User: The target is a DUF4252 domain-containing protein from Flavobacterium: MKKQIILLNFLFILISCSKKQEVRSLPSDNQEAKPFPFDNFVFTSADSLHINSIKFAKSDTIYVHKSDPYPIENAYAILKSEEREKLIKLFNGIDFTKFDSIYTEEHLYDRQAYVLGISIGDKRKKISLYGNKFPKELKIFIGSLEQINAKLKFLPTKKVLDFGDLGRLSAPPPPPPM

The starting design is a 74-residue minibinder: SELSEEELRRLIDEMLVELNRQYGDDDQAGDAIFYYRLAFSEIEYIPDPAERKRRLAELVAELRELAAKLKAAQ

Predicted starting complex, target first:
Amino acid sequence: MKKQIILLNFLFILISCSKKQEVRSLPSDNQEAKPFPFDNFVFTSADSLHINSIKFAKSDTIYVHKSDPYPIENAYAILKSEEREKLIKLFNGIDFTKFDSIYTEEHLYDRQAYVLGISIGDKRKKISLYGNKFPKELKIFIGSLEQINAKLKFLPTKKVLDFGDLGRLSAPPPPPPM
Amino acid sequence: SELSEEELRRLIDEMLVELNRQYGDDDQAGDAIFYYRLAFSEIEYIPDPAERKRRLAELVAELRELAAKLKAAQ
Repeated sequence: MKKQIILLNFLFILISCSKKQEVRSLPSDNQEAKPFPFDNFVFTSADSLHINSIKFAKSDTIYVHKSDPYPIENAYAILKSEEREKLIKLFNGIDFTKFDSIYTEEHLYDRQAYVLGISIGDKRKKISLYGNKFPKELKIFIGSLEQINAKLKFLPTKKVLDFGDLGRLSAPPPPPPM
Repeated sequence: SELSEEELRRLIDEMLVELNRQYGDDDQAGDAIFYYRLAFSEIEYIPDPAERKRRLAELVAELRELAAKLKAAQ
């Protein structure tokens, strides 16, 4: 007799995708993310075997330039919310303007050097630290920063990195003749 | 023949690593090796390629002189 069929019901398959899209939107970190108290911060660390620099700026992406050992290696990490909050708390806890631009010692017993470079607008501060005779507050800051950095997950990048003068090491005075 | 900038950088790094392995525990030698590591890193910031290469070649010669002095002091 009659053939009443069918056909009815295909349209709705397209619209049900909406829910998956929202699941990831929660990281509205943009609304809660506090800015760093600087435009740029570059930390350089050197010993007898390794020289590397790490740059913090506005984004959650931080960059590392490993100039020694050769060949040069560049890497990046993306900060998680808790890592960013630890860093902000650390940076807010110190006033770099009260320190001298250079600290040295006659013998570099620890064979370590650091540079702390910070920029805020057109103002710059750079602190070069050779050896181990420098203020305890800076030692605590560097130790805390290194502990946080050691837990970051770095991935290689081929991006060309330019950290400018903020993290540039200068050679200390030459050692005494042997 | 003439080494490239890349070859000079690799040579300097190998020389510094080996000097540190052999002599790094001595106070004066270790300080000198560390000084040259820092001087090597500064060459990266020389913008003129010809001057940069000249400084790399000069650093190789300085490291050879250091190695000879350290060997003689054994």

Where do they meet?

Model: The binder's second helix lies across the target's strand residues Asp47, Ile51, Asp68 and Tyr130, the loop around Arg111, and the proline-rich tail from Arg168 to Met178. Its first helix touches target Pro69 and Tyr70. All structures and binding effects here are inferred by computation, not observed.

User: Does F34M/E44D help or hurt binding?

Model: It is predicted to hurt badly. Binder Phe34 packs against target Asp47, Leu108, Arg111 and Gln112, and binder Glu44 hydrogen-bonds to target His65. The mutant has no reliable docked structure, so losing the ring and shortening the acid both remain suspects.

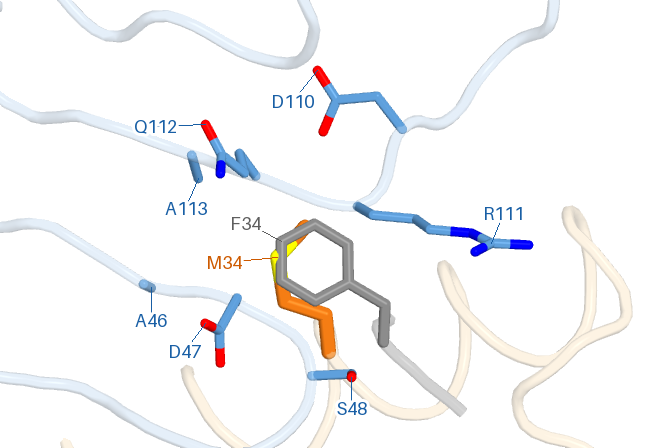
F34M near target Asp47, Arg111 and Gln112, with the old side chain gray, the new one orange and target residues blue. Each close-up shows one of several predicted models, with close polar atoms joined by dashes; the discussion ignores those that don't recur across predictions.

User: Is binding increased, decreased or unchanged by F34E/R37T?

Model: Greatly decreased, in the prediction. Binder Arg37 normally salt-bridges target Asp68, hydrogen-bonds to the Ser48 backbone and packs on Leu49 and Ile51. Threonine probably cannot reach that far, while Glu34 would put an acid near target Asp47. No dependable pose emerges.

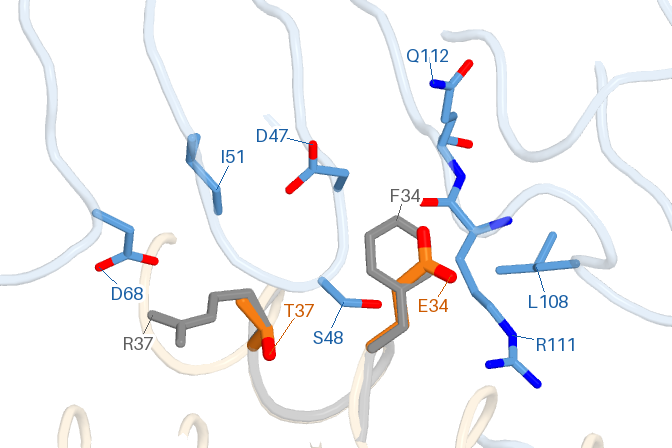
F34E/R37T laid onto the earlier design's pose, near target Asp47, Asp68 and Arg111.

User: Does E42L/Y45F hurt?

Model: Yes, predicted binding drops. Binder Glu42 salt-bridges target Arg168, whereas leucine only packs on Leu169. Phe45 keeps the tyrosine's contact with target Arg168, so the lost charge pair is the likelier cause.

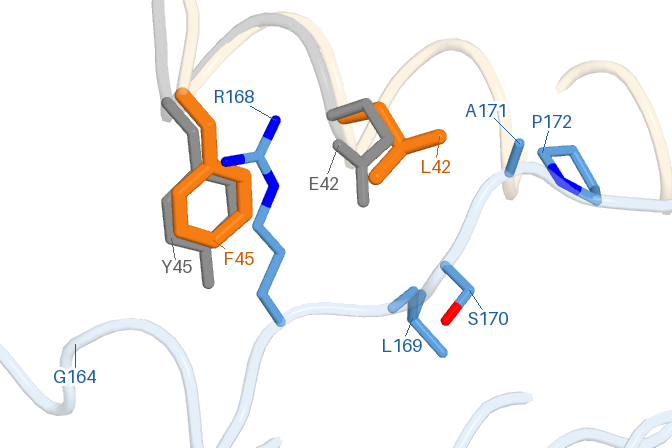
E42L/Y45F beside target Arg168, Leu169 and Ser170.

User: D27N/G30L: keep or toss?

Model: Toss; modelled binding worsens. Binder Leu30 gains packing on target Arg111, but the backbone hydrogen bonds to that arginine from binder positions 24, 26 and 27 disappear. Added bulk or lost charge may unsettle this cradle.

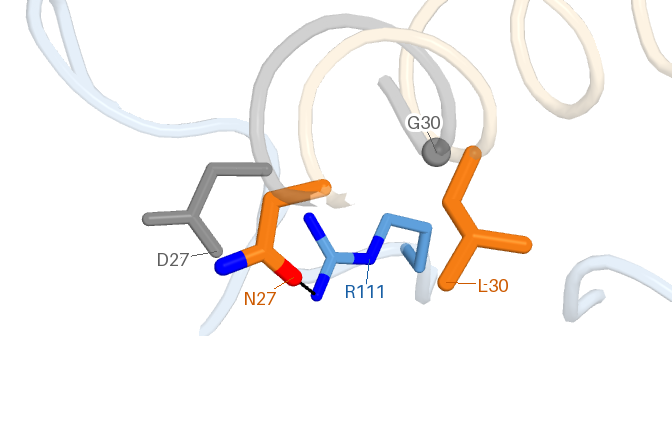
D27N/G30L beside target Arg111.

User: Is R37Y/F40Y a better binder than the incumbent?

Model: No, it is predicted to be far poorer and cannot be placed with confidence. Binder Arg37 and Phe40 both contact target Asp68, and neither tyrosine can supply a salt bridge, which may explain the drop.

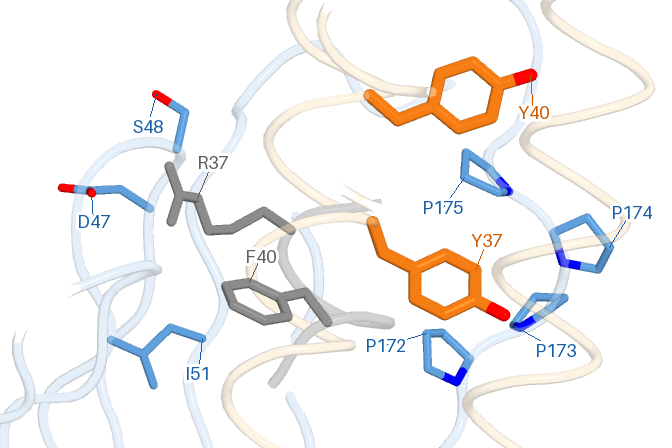
R37Y/F40Y with target Asp47, Ser48, Ile51 and Pro172 to Pro175.

User: Does A29F/Y45D help or hurt?

Model: It hurts severely in the model. Binder Ala29 only grazes target Met178, and binder Tyr45 rests on target Arg168. Without a trustworthy mutant pose, the contacts cannot explain the loss.

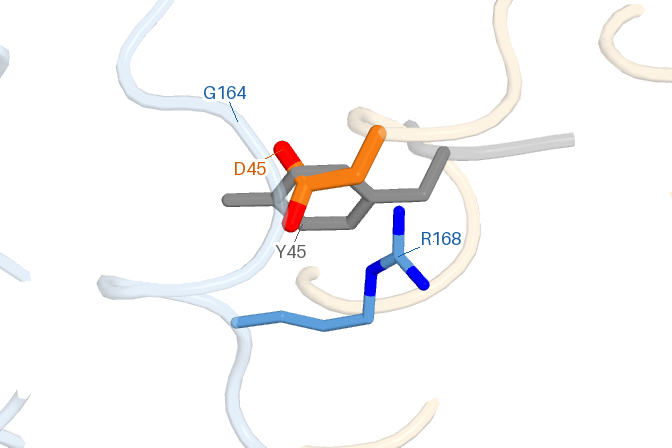
Y45D near target Gly164 and Arg168.

User: How would you classify binding with D31N/A32H?

Model: Greatly increased, by prediction, making this the incumbent. Binder position 31 trades its salt bridge with target Arg111 for packing on Leu108. Binder Ala32 hardly reaches target Pro175, but histidine packs on Pro175 and Met178 and hydrogen-bonds to the Pro176 backbone. A better grip on the tail is plausible, though the two substitutions share the credit.

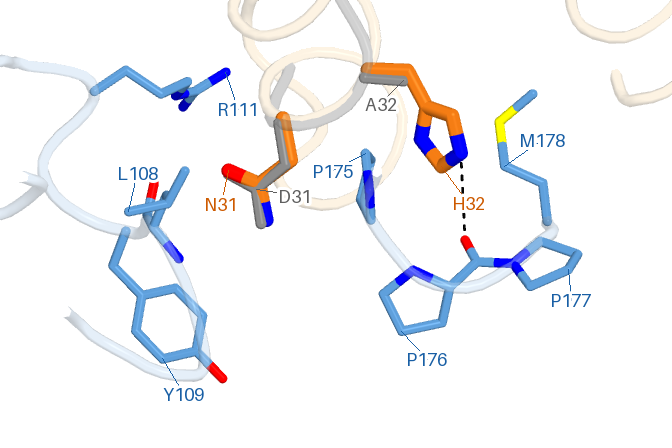
D31N/A32H among target Leu108, Arg111, Pro175, Pro176 and Met178.

User: Does G24A/F40I hurt?

Model: Yes, computed binding falls. Binder Ala24 retains glycine's backbone bond to target Arg111, and Ile40, like Phe40, only brushes target Asp68. Binder Asp13 loses its hold on target Tyr70, but other contacts form, leaving no clear explanation.

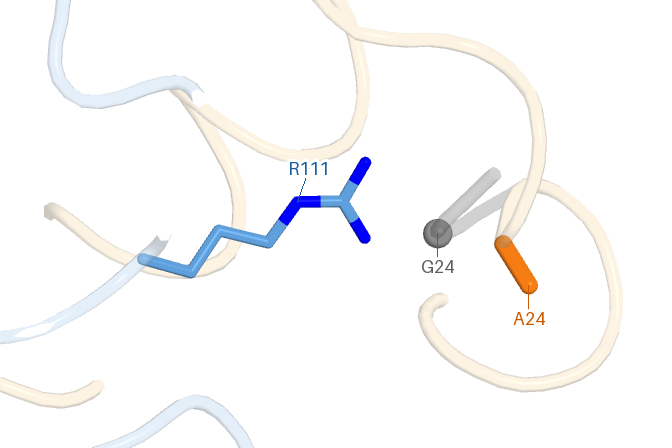
G24A beside target Arg111.

User: Keep or toss F34Y/I46V?

Model: Toss; binding is expected to weaken. Binder Tyr34 keeps phenylalanine's packing and adds a hydrogen bond to the target Gln112 backbone, while binder position 46 makes no lasting target contact either way. Burying a hydroxyl may carry a cost, but the contacts do not show why.

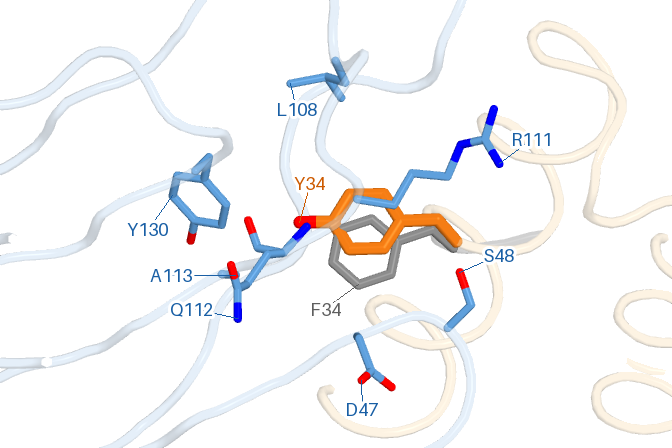
F34Y among target Asp47, Leu108, Arg111 and Gln112.

User: Does A39L/E44R bind better than the incumbent?

Model: Yes, it is the better predicted binder and becomes the incumbent, retaining D31N/A32H. Binder Leu39 packs on target Ala171, which alanine scarcely touches. Binder position 44 exchanges a hydrogen bond to target His65 for a salt bridge with Asp68. Fuller packing and a complementary charge could both contribute.

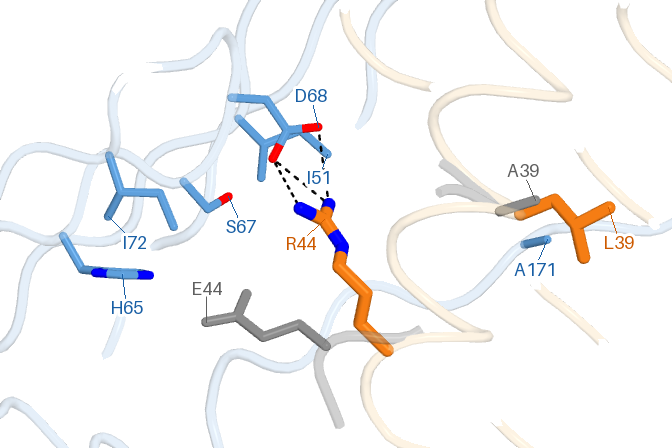
A39L/E44R near target His65, Asp68 and Ala171.

User: Does D13S/F40I help or hurt?

Model: It hurts, the prediction says. Binder Ser13 removes a like charge near target Asp68 and keeps the bond to the Tyr70 backbone, but loses Pro69. Ile40 still makes little contact. Binder Val17 and Asn20 also leave target Leu49, so looser first-helix packing may outweigh the charge relief.

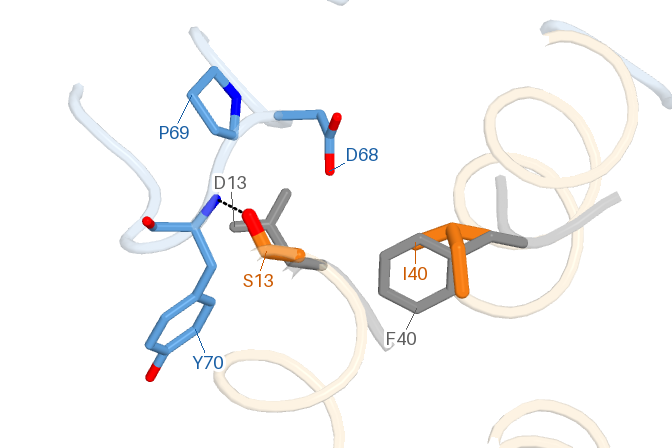
D13S/F40I near target Asp68, Pro69 and Tyr70.

User: Increased, decreased or unchanged with D13Q/L38F?

Model: Predicted binding is sharply decreased. Binder Leu38 nestles among target Ala113, Tyr130, Leu169, Ala171 and Pro172; phenylalanine loses the first two, perhaps being too bulky. Binder Gln13 keeps target Pro69 but lets go of Tyr70.

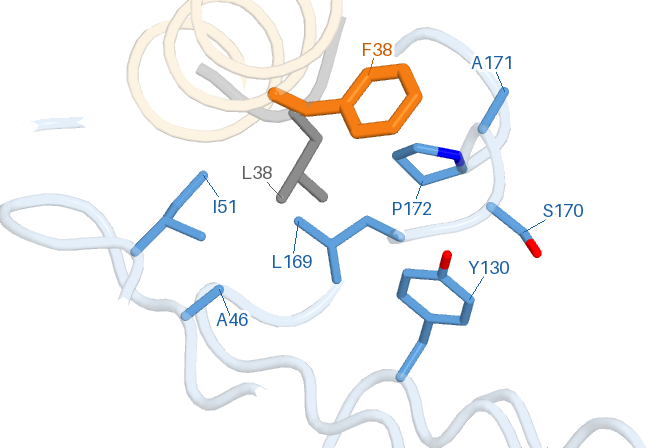
L38F among target Tyr130, Leu169, Ala171 and Pro172.

User: Is Y35M/R37M harmful?

Model: Yes, it greatly weakens modelled binding. Binder Met35 keeps target Pro172 and Pro175 but loses Pro174, and aromatic rings generally suit prolines. Binder Met37 still packs on target Leu49 and Ile51, without the Asp68 salt bridge or Ser48 hydrogen bond. Packing alone seems insufficient there.

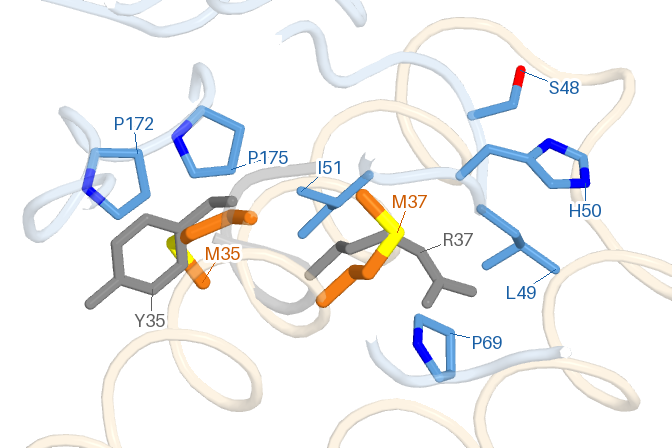
Y35M/R37M near target Ser48, Leu49, Ile51, Pro172 and Pro175.

User: N31Q/Y45D: keep or toss?

Model: Either; predicted binding is about the same, so the incumbent stays. Binder Gln31 loses asparagine's bond to the target Leu108 backbone but reaches Pro175, while binder Asp45 adds a salt bridge to target Arg168. These may offset each other. Tolerance of Y45D here points to A29F in the earlier pairing, although the background differs.

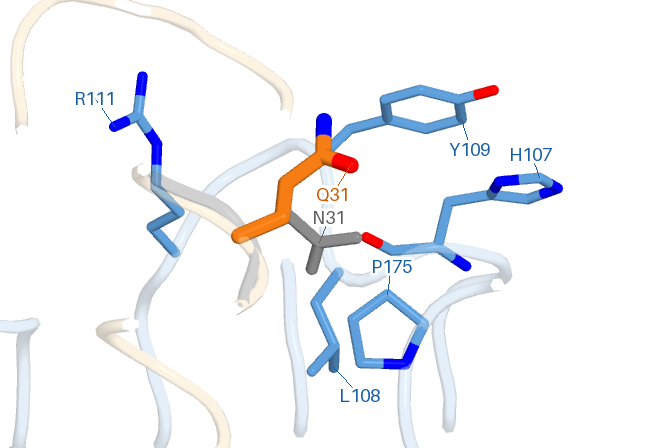
N31Q near target His107, Leu108, Tyr109 and Pro175.

User: Is G24W/H32M better than the incumbent?

Model: No, it is computed to be poorer. Binder Trp24 preserves the backbone bond to target Arg111. Binder Met32 still packs on target Pro175 and Met178 but lacks histidine's bond to the Pro176 backbone. That loss may matter, as may replacing a flexible loop glycine.

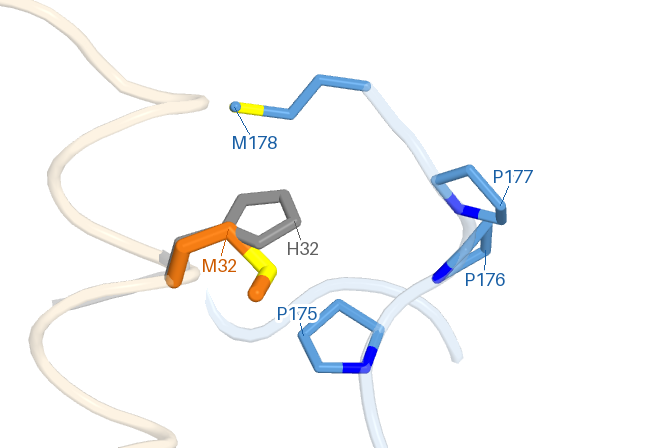
H32M beside target Pro175, Pro176 and Met178.

User: Does R37H/S41D help or hurt?

Model: It is predicted to hurt heavily. Binder His37 hydrogen-bonds to target Asp68 and the Asp47 and Ser48 backbones, but the salt bridge is gone. Binder position 41 swaps its bond to the target Leu169 backbone for contacts with Ile51 and Ser67. Losing a positive charge and adding an acid near target Asp68 probably outweighs the new bonds.

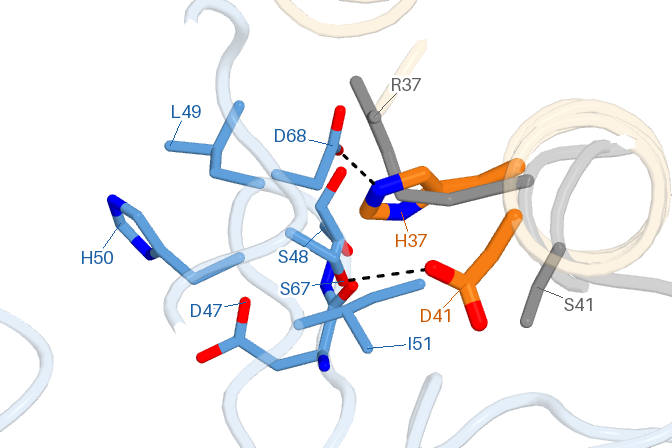
R37H/S41D among target Ser48, Ile51, Ser67 and Asp68.

User: How does R9Q/Y35N classify?

Model: Expected binding is decreased. Binder Gln9 packs on and hydrogen-bonds to target Tyr70, which arginine hardly touches. But binder Asn35 keeps only Pro175 of the three target prolines that tyrosine covers, a likely larger loss.

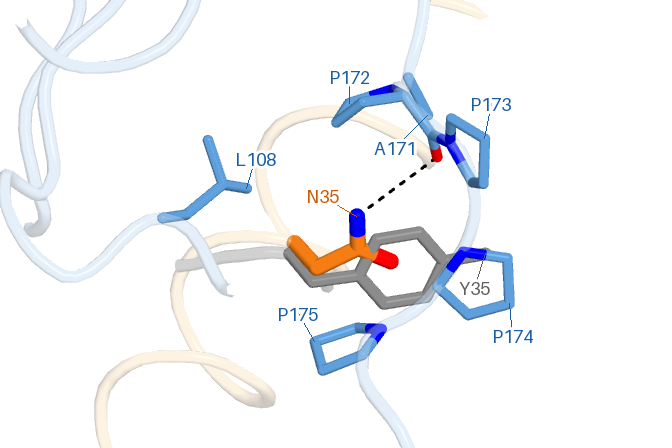
Y35N beside target Pro172 to Pro175.

User: Does L38F/R44M hurt?

Model: Yes, the predicted loss is large. Binder Met44 gives up the salt bridge to target Asp68 and finds no stable replacement. Binder Phe38 keeps all of leucine's partners this time, so contacts alone do not implicate it, although both mutants carrying it fare much worse.

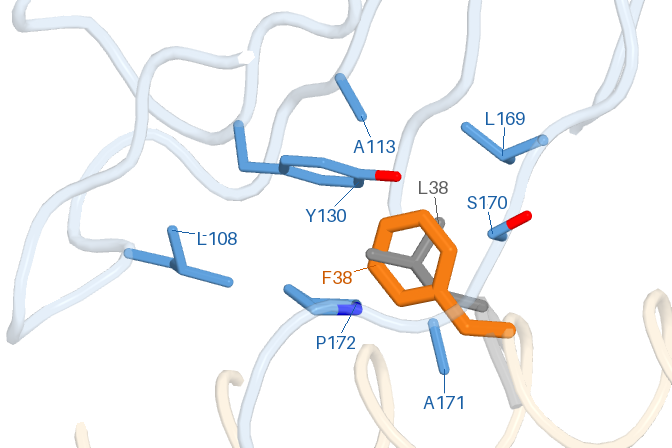
L38F among target Ala113, Tyr130, Leu169 and Pro172.

User: Which design is best overall?

Model: The one carrying D31N/A32H/A39L/E44R, with a confidently modelled interface and far better predicted binding than the start: SELSEEELRRLIDEMLVELNRQYGDDDQAGNHIFYYRLLFSEIRYIPDPAERKRRLAELVAELRELAAKLKAAQ

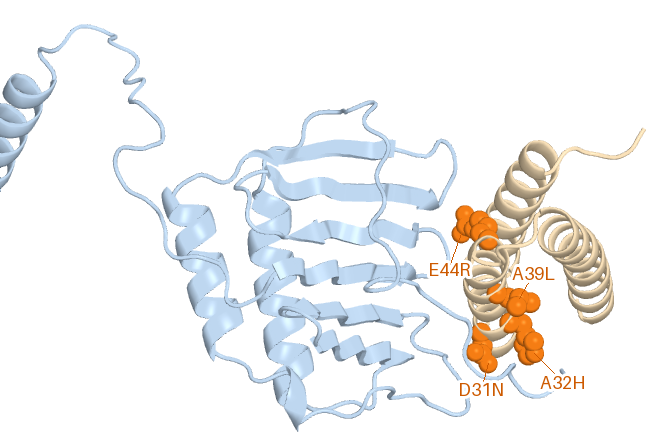
The final complex, with the target pale blue, the binder pale orange and side chains that differ from the start as orange spheres.

User: What does this target want from a binder?

Model: The predictions favor a second helix combining fitted hydrophobic side chains with positive charge toward target Asp68, from binder Arg37 and Arg44. Binder Phe34 sits by target Leu108 and Gln112, Leu38 by Tyr130 and Leu169, and Leu39 by Ala171. An aromatic Tyr35 and a hydrogen-bonding His32 hold the target's proline tail, while a neutral amide at binder position 31 meets the Leu108 loop. The binder backbone around Gly24 and Asp26 secures target Arg111, and Asp13 holds Tyr70.

The predictions argue against replacing binder Arg37 or Phe34, enlarging Leu38, losing the ring at 35, or putting an acid at 41. Position 45 appears more forgiving. Because every mutant pairs two substitutions, these single-position preferences remain inferences.